The target was a TonB family protein from Emticicia, possibly a single domain of it, and the binder was a helical minibinder of 76 residues. All structures and outcomes described here were computed, and none was measured in an experiment.

Target sequence: MKKLIILALMLSTSTAFCQELKKVTDTSSPSPFTNIKEEYYVMKDAKKIKNGLYKKWVNNKLAEEGYYKDNQKDSTWIRYGVNQNVLAIGNYAKDEKTGIWKYFLPGGELEQAYDYADKKFVSVKADPSKTTYQVISGSDTTYEALSRPPTVIGGSSVYLQVIARNLRIPPGAFKRGANGRVYVRFIIDETGKASDYSVLKKGDKDLDAEAIRVVKLIEGWQPAMKGDTPVKVIHTIPISFL

Starting design: MKQFKRYLFNRFELLLYVEDPESVAKEFENLLKEVDEIAEEVGLPPEDKNELFKFIYKLHEAVNGDFDDPDFLFDL

Here is the predicted structure of the unmutated complex.
Amino acid sequence: MKKLIILALMLSTSTAFCQELKKVTDTSSPSPFTNIKEEYYVMKDAKKIKNGLYKKWVNNKLAEEGYYKDNQKDSTWIRYGVNQNVLAIGNYAKDEKTGIWKYFLPGGELEQAYDYADKKFVSVKADPSKTTYQVISGSDTTYEALSRPPTVIGGSSVYLQVIARNLRIPPGAFKRGANGRVYVRFIIDETGKASDYSVLKKGDKDLDAEAIRVVKLIEGWQPAMKGDTPVKVIHTIPISFL
Amino acid sequence: MKQFKRYLFNRFELLLYVEDPESVAKEFENLLKEVDEIAEEVGLPPEDKNELFKFIYKLHEAVNGDFDDPDFLFDL
Repeated sequence: MKKLIILALMLSTSTAFCQELKKVTDTSSPSPFTNIKEEYYVMKDAKKIKNGLYKKWVNNKLAEEGYYKDNQKDSTWIRYGVNQNVLAIGNYAKDEKTGIWKYFLPGGELEQAYDYADKKFVSVKADPSKTTYQVISGSDTTYEALSRPPTVIGGSSVYLQVIARNLRIPPGAFKRGANGRVYVRFIIDETGKASDYSVLKKGDKDLDAEAIRVVKLIEGWQPAMKGDTPVKVIHTIPISFL
Repeated sequence: MKQFKRYLFNRFELLLYVEDPESVAKEFENLLKEVDEIAEEVGLPPEDKNELFKFIYKLHEAVNGDFDDPDFLFDL
């Protein structure tokens, strides 16, 4: 995969090479925890305009690579996690995601493929242990199979990032040594709007409140689908203070 | 103290696979602020606060090194 993508980008730049590209290396240290290195190409007569291959390292680890055309992201782009696992791969055209983007689980399995041109999910990895979901219709709740559970574009990493960035141990819970996992229940309607947050089982009041607060920060929910019909469902997310 | 350090380790272990490296690096800045706020609110002794700061810098070193089996867990 990497070798083929690099080769394709290099072949693209060999045409631009006839136009005398100059390689630029920039480094910066915006904080004591962050060292950034970027490598990119510019035309000799347009040194402010990126054209060609691009690579970014953070703390000596490759974080991102792709291609620029006239200062705009274009062609194939790849994002990496800290352990050099592929997070996402897809194409840009004029700085906009286009075509099929693939998002991966840490082990390398495809979690989600989303087509930005058609604005449709191509695939969403199924959980073989969960075959039915609680669907709300009027005042009734039924257990139904769904063609697509509620999700966010970009996969689970999107909301896991929100949780990880915002979750804090409340001072009272810290003092008491409280820990555990809190299951936050909420409703996602036919438009993807989330509401009616609660915990499945009451535990430490401070941990419960913090878990609800953080889950409320998650945005971009896409509605669950039964066939081609969006449906209102109950969704549950675990929040770990372990 | 041991419980909180384990929570921080588990939190960052997840982040290494789901976050880009720049966002992970920024979380260390946020973590120093979080420890300051907790220490002030609960009245944490200065030596315990300093222990948490030392742990955070060790965690940052582990994240930027070979994070397969972080030895700092054996110091807890």

The site was broad. In the starting model, binder helix 1 ran along target L160, A164, L167 and I169 and reached the C-terminal F241 and L242. The following loop and the start of helix 2 lay against target Q161, R165, V58 and V82. The rest of helix 2 touched target F33, R168, P171 and F174, while helix 3 met target F33 and N59. Each trial applied one or more swaps to the current lead, initially the starting design, and was compared with it.

Trial 1, P21→W, was predicted to bind more weakly. At the start of binder helix 2, P21 had nestled among target V58, A63, G81 and V82. Tryptophan kept most of these neighbours and reached target K61, but left G81, and binder Q3 lost its hold on target N179. Proline is compact and suits the first turn of a helix, so the large indole may have fitted both the site and the backbone less well.

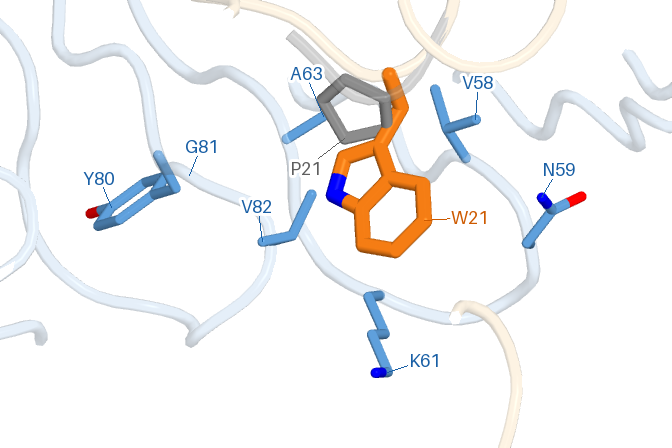
P21→W near target V58, K61, A63, G81 and V82, with the old side chain gray, the new one orange and target residues blue. Each close-up shows one of several predicted models, with close polar atoms joined by dashes; only those that persist from model to model count as bonds in the text.

In trial 2, F4→I lowered computed binding. The phenyl ring in binder helix 1 had spanned target I169 and F174, whereas isoleucine touched only F174. Nearby, binder Y7 gained hydrogen bonds to the target backbone, but Q3 lost its bonds to target G177 and N179. The shorter, branched side chain probably could not cover this hydrophobic patch.

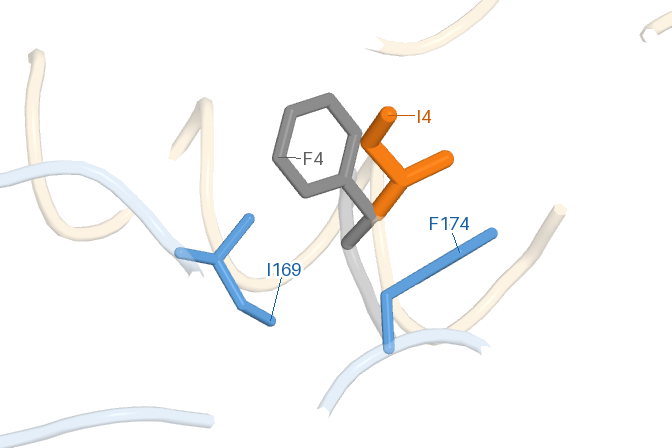
F4→I beside target I169 and F174.

N64→T, in trial 3, gave a poorer predicted binder. Binder N64, in helix 3, had both rested against target N59 and hydrogen-bonded to it. Threonine kept the contact without the bond, perhaps because its hydroxyl does not reach as far as an amide. Some distant helix 1 contacts also disappeared, so the local bond may not have been the whole explanation.

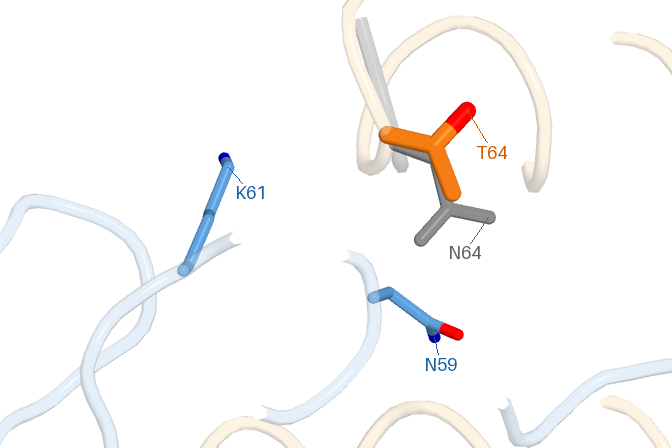
N64→T with target N59 and K61.

Trial 4 introduced L16→M and left computed binding essentially unchanged. Both side chains, near the end of binder helix 1, lay against target V82, although the backbone hydrogen bond to that residue was absent with methionine. The position appeared to tolerate either of these similarly sized hydrophobic groups. Leucine was retained.

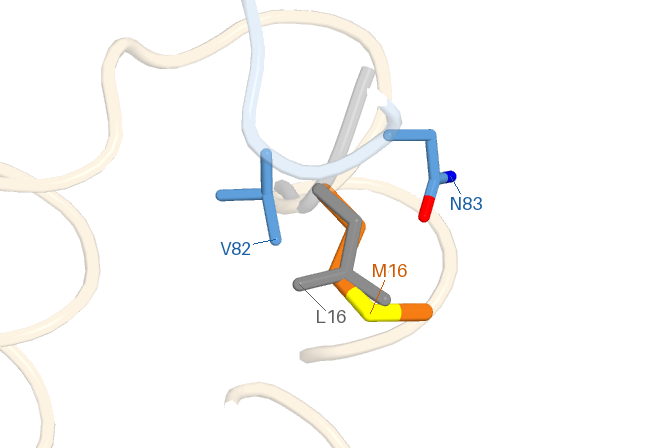
L16→M next to target V82 and N83.

With E37→W in trial 5, predicted affinity stayed about the same. Binder E37, in helix 2, had no stable contact with the target, while tryptophan reached target R168 and P171. Binder I38 also picked up target P171, but helix 1 gave up contacts with target N179 and L242. The added surface brought no evident net benefit, and the swap was not kept.

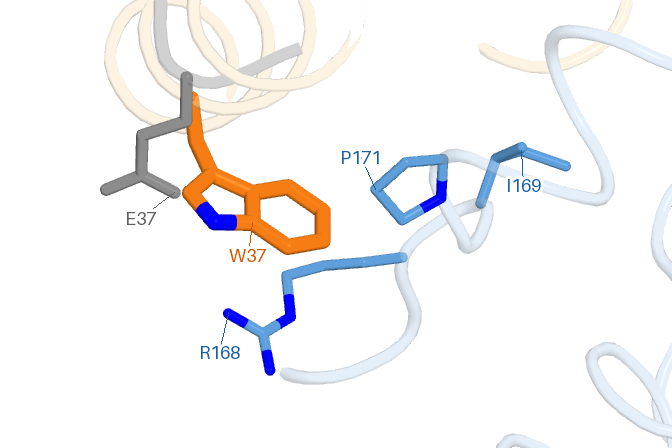
E37→W alongside target R168, I169 and P171.

Trial 6, E37→Q, was expected to reduce affinity. Neither glutamate nor glutamine engaged the target consistently, so contacts at this position did not explain the result. Binder Q3, L14 and V18 did lose interactions with target N179, L160 and Q161, respectively. Removal of the negative charge was not a sufficient explanation, since the uncharged tryptophan had been tolerated.

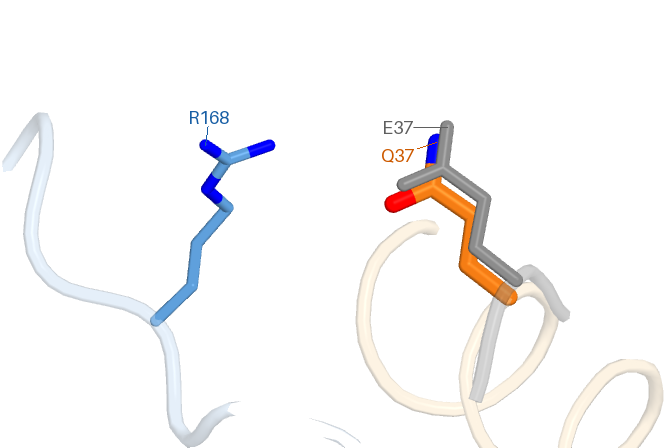
E37→Q near target R168.

Computed binding went down in trial 7 with Y7→H/E34→D. In binder helix 1, Y7 had lain among target L167, I169, F241 and L242, and histidine retained only L242. In helix 2, where E34 had simply rested against target R168, aspartate added a salt bridge to it and a hydrogen bond to the backbone of target I169. The loss of hydrophobic coverage was a plausible cause, but this trial could not separate the two swaps.

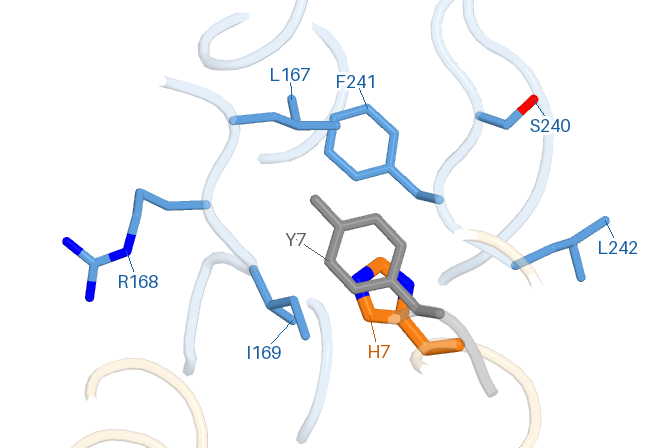
Y7→H among target L167, I169, F241 and L242.

Trial 8 combined S23→G/E34→W and was predicted to bind more tightly. Glycine, early in binder helix 2, gave up the hydrogen bond that serine had made to target R165 and formed no lasting contact of its own. Tryptophan kept the contact with target R168 and extended it to I169, as a broad ring can against an arginine's aliphatic stem and an isoleucine. This trial alone could not assign credit to either swap. The design became the current lead, carrying both forward.

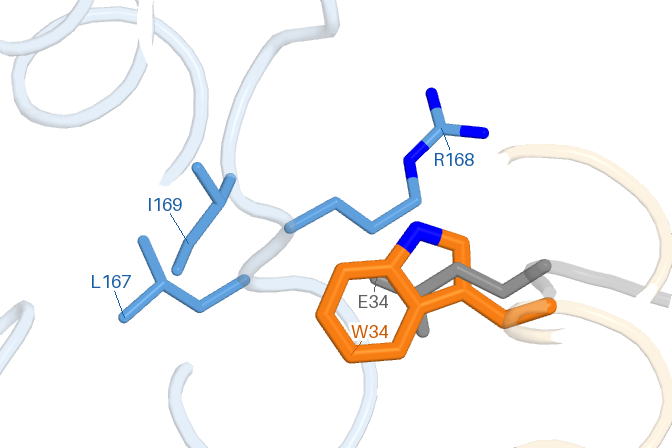
E34→W against target L167, R168 and I169.

In trial 9, E19→R was expected to reduce affinity sharply. Binder E19, in the loop after helix 1, had lain against target Q161 and formed a salt bridge with R165. Arginine lost both interactions and instead met target V82 and P106, while binder F4 came away from target I169. Replacing an acid with a base probably removed an anchor for the loop and may have shifted helix 1.

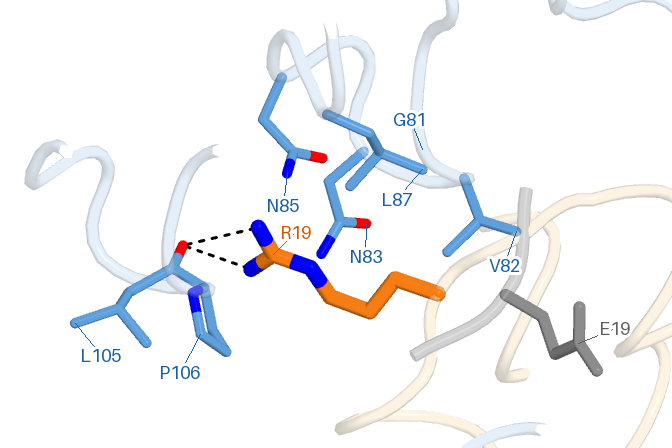
E19→R with target V82, N85, L105 and P106.

Y7→Q made trial 10 a poorer predicted binder. In the current lead, binder Y7 hydrogen-bonded to the backbone of target L167 and contacted I169, F241 and L242. Glutamine still touched target I169 and L242, but lost the L167 bond and exchanged packing against F241 for a hydrogen bond to its backbone. A flexible amide was apparently an inadequate substitute for the aromatic ring.

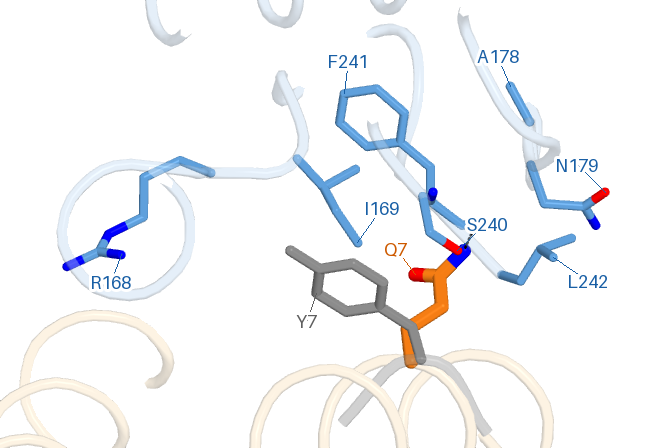
Y7→Q among target I169, F241 and L242.

Computed binding fell steeply in trial 11, which made the swap E19→Q. Like arginine, glutamine left target Q161 and R165 for V82 and P106, and it also hydrogen-bonded to target N85. A new salt bridge from binder D20 to target R165 did not make up the difference. Because glutamine is nearly the same shape as glutamate, the two swaps at this position pointed to the negative charge as the important feature.

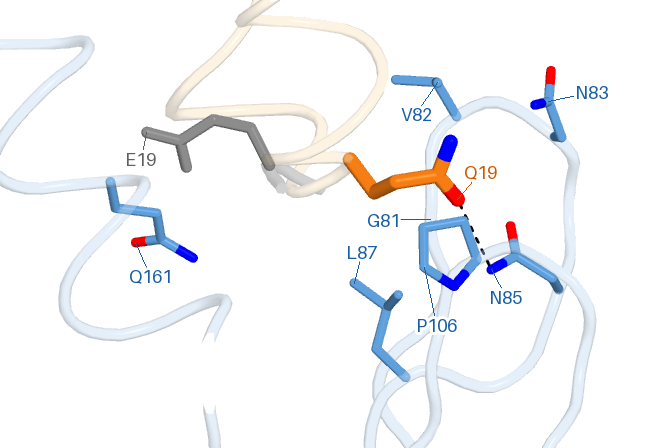
E19→Q near target V82, N85, P106 and Q161.

Trial 12, Y7→K, was predicted to bind far more weakly. Lysine reached target I169 and L242, but neither packed against F241 nor bonded to the L167 backbone. Binder Q3 and F4 also lost contacts. All the replacements for Y7 had given up packing against target F241, and lysine additionally brought a charge to a largely nonpolar patch, which may explain why it fared worse than glutamine.

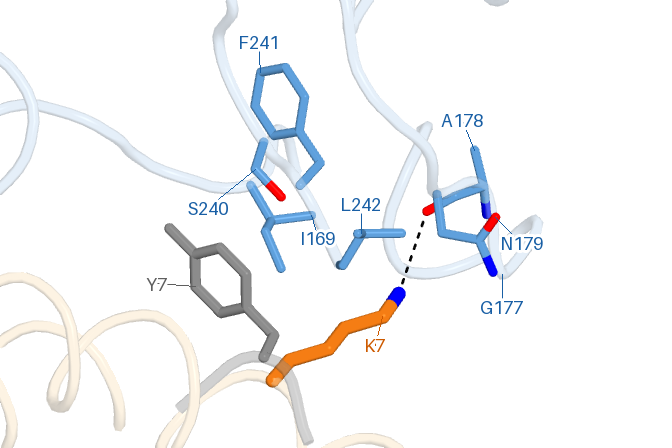
Y7→K with target I169, F241 and L242.

A much poorer predicted binder resulted from L15→R in trial 13. Binder L15, in helix 1, had rested on target A164. Arginine kept that contact but placed its positive charge close to target R165, the partner of binder E19. Repulsion was a likely cause, and the start of helix 1 also lost contacts with target I169, G177 and N179.

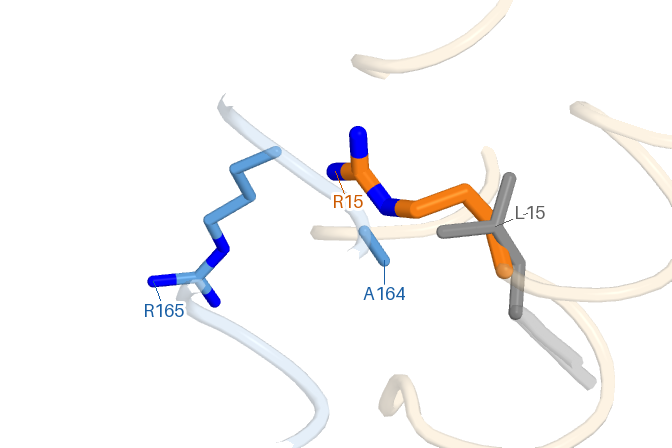
L15→R beside target A164 and R165.

Trial 14, the reversion W34→E, made no appreciable difference to computed binding. Glutamate in binder helix 2 still touched target R168 but no longer I169, and minor contacts shifted in both directions along helix 1. This variant differed from the starting design only by S23→G, suggesting that glycine accounted for much of the gain in trial 8, though its contacts did not show why. The current lead kept W34.

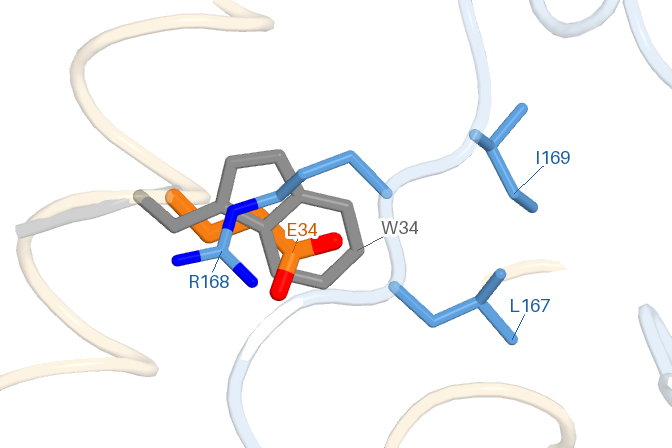
W34→E next to target L167, R168 and I169.

In trial 15, I38→L was expected to enhance affinity. Isoleucine in binder helix 2 had touched target F174 alone, whereas leucine contacted both P171 and F174. Leucine branches farther from the backbone and generally favors helices more, so it may have fitted this patch better while steadying the helix. Although a backbone hydrogen bond from binder V63 to target K61 was lost, the design became the current lead.

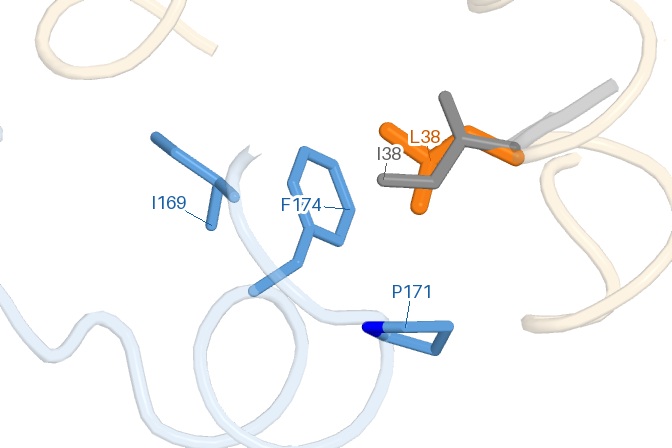
I38→L against target I169, P171 and F174.

Computed binding went up with R11→L in trial 16. Arginine in binder helix 1 had hydrogen-bonded to the backbone of target A164 and L167, and leucine replaced these bonds with nonpolar contact on A164. Binder L14 gained contact with target L160, and the bond between binder V63 and target K61 returned. Leucine probably suited this hydrophobic face better than a charged group that is costly to bury. This swap was also kept.

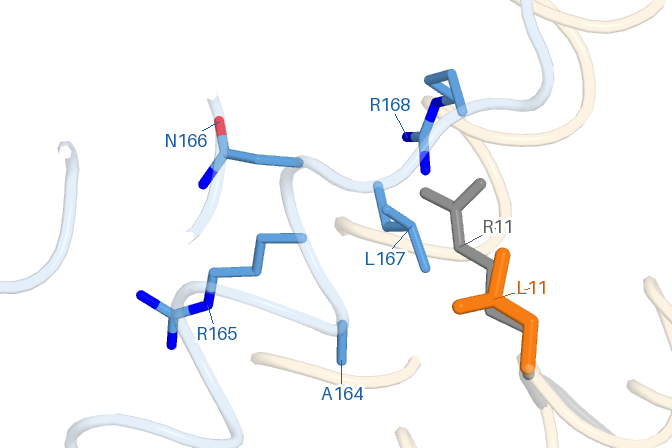
R11→L along target A164, R165 and L167.

The best design overall came from trial 16 and carried R11→L/S23→G/E34→W/I38→L. It was predicted to bind far more tightly than the starting design, and its interface was modelled with confidence.

Final design: MKQFKRYLFNLFELLLYVEDPEGVAKEFENLLKWVDELAEEVGLPPEDKNELFKFIYKLHEAVNGDFDDPDFLFDL

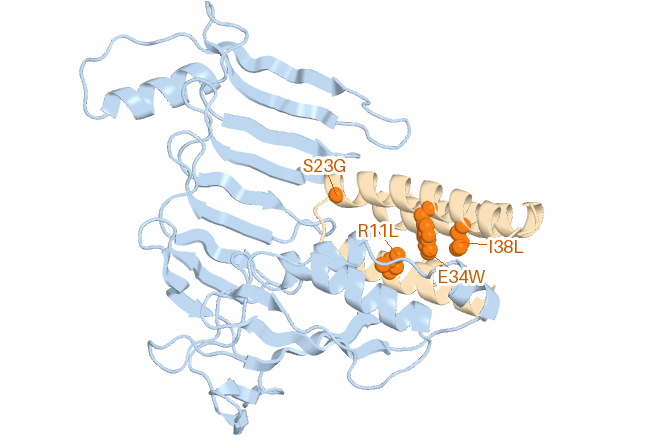
The whole final complex, with the target pale blue, the binder pale orange and the side chains that differ from the start as orange spheres.

Taken together, the predictions favored a hydrophobic face on binder helix 1: phenylalanine at position 4 against target I169 and F174, tyrosine at 7 against target I169, F241 and L242, and leucines at 11 and 15 over target A164. They also favored glutamate at binder position 19 to pair with target R165, proline at 21 by target V58 and V82, leucine at 38 against target P171 and F174, and asparagine over threonine at 64. Glycine at 23 seemed helpful for reasons that remained unclear. Binder position 16 accepted leucine or methionine, and tryptophan at 34 or 37 added contact without a clear predicted gain. The predictions argued against replacing the aromatic rings at binder positions 4 and 7, putting a bulky residue at 21 or glutamine at 37, and above all against losing the acid at 19 or placing a positive charge at 7 or 15.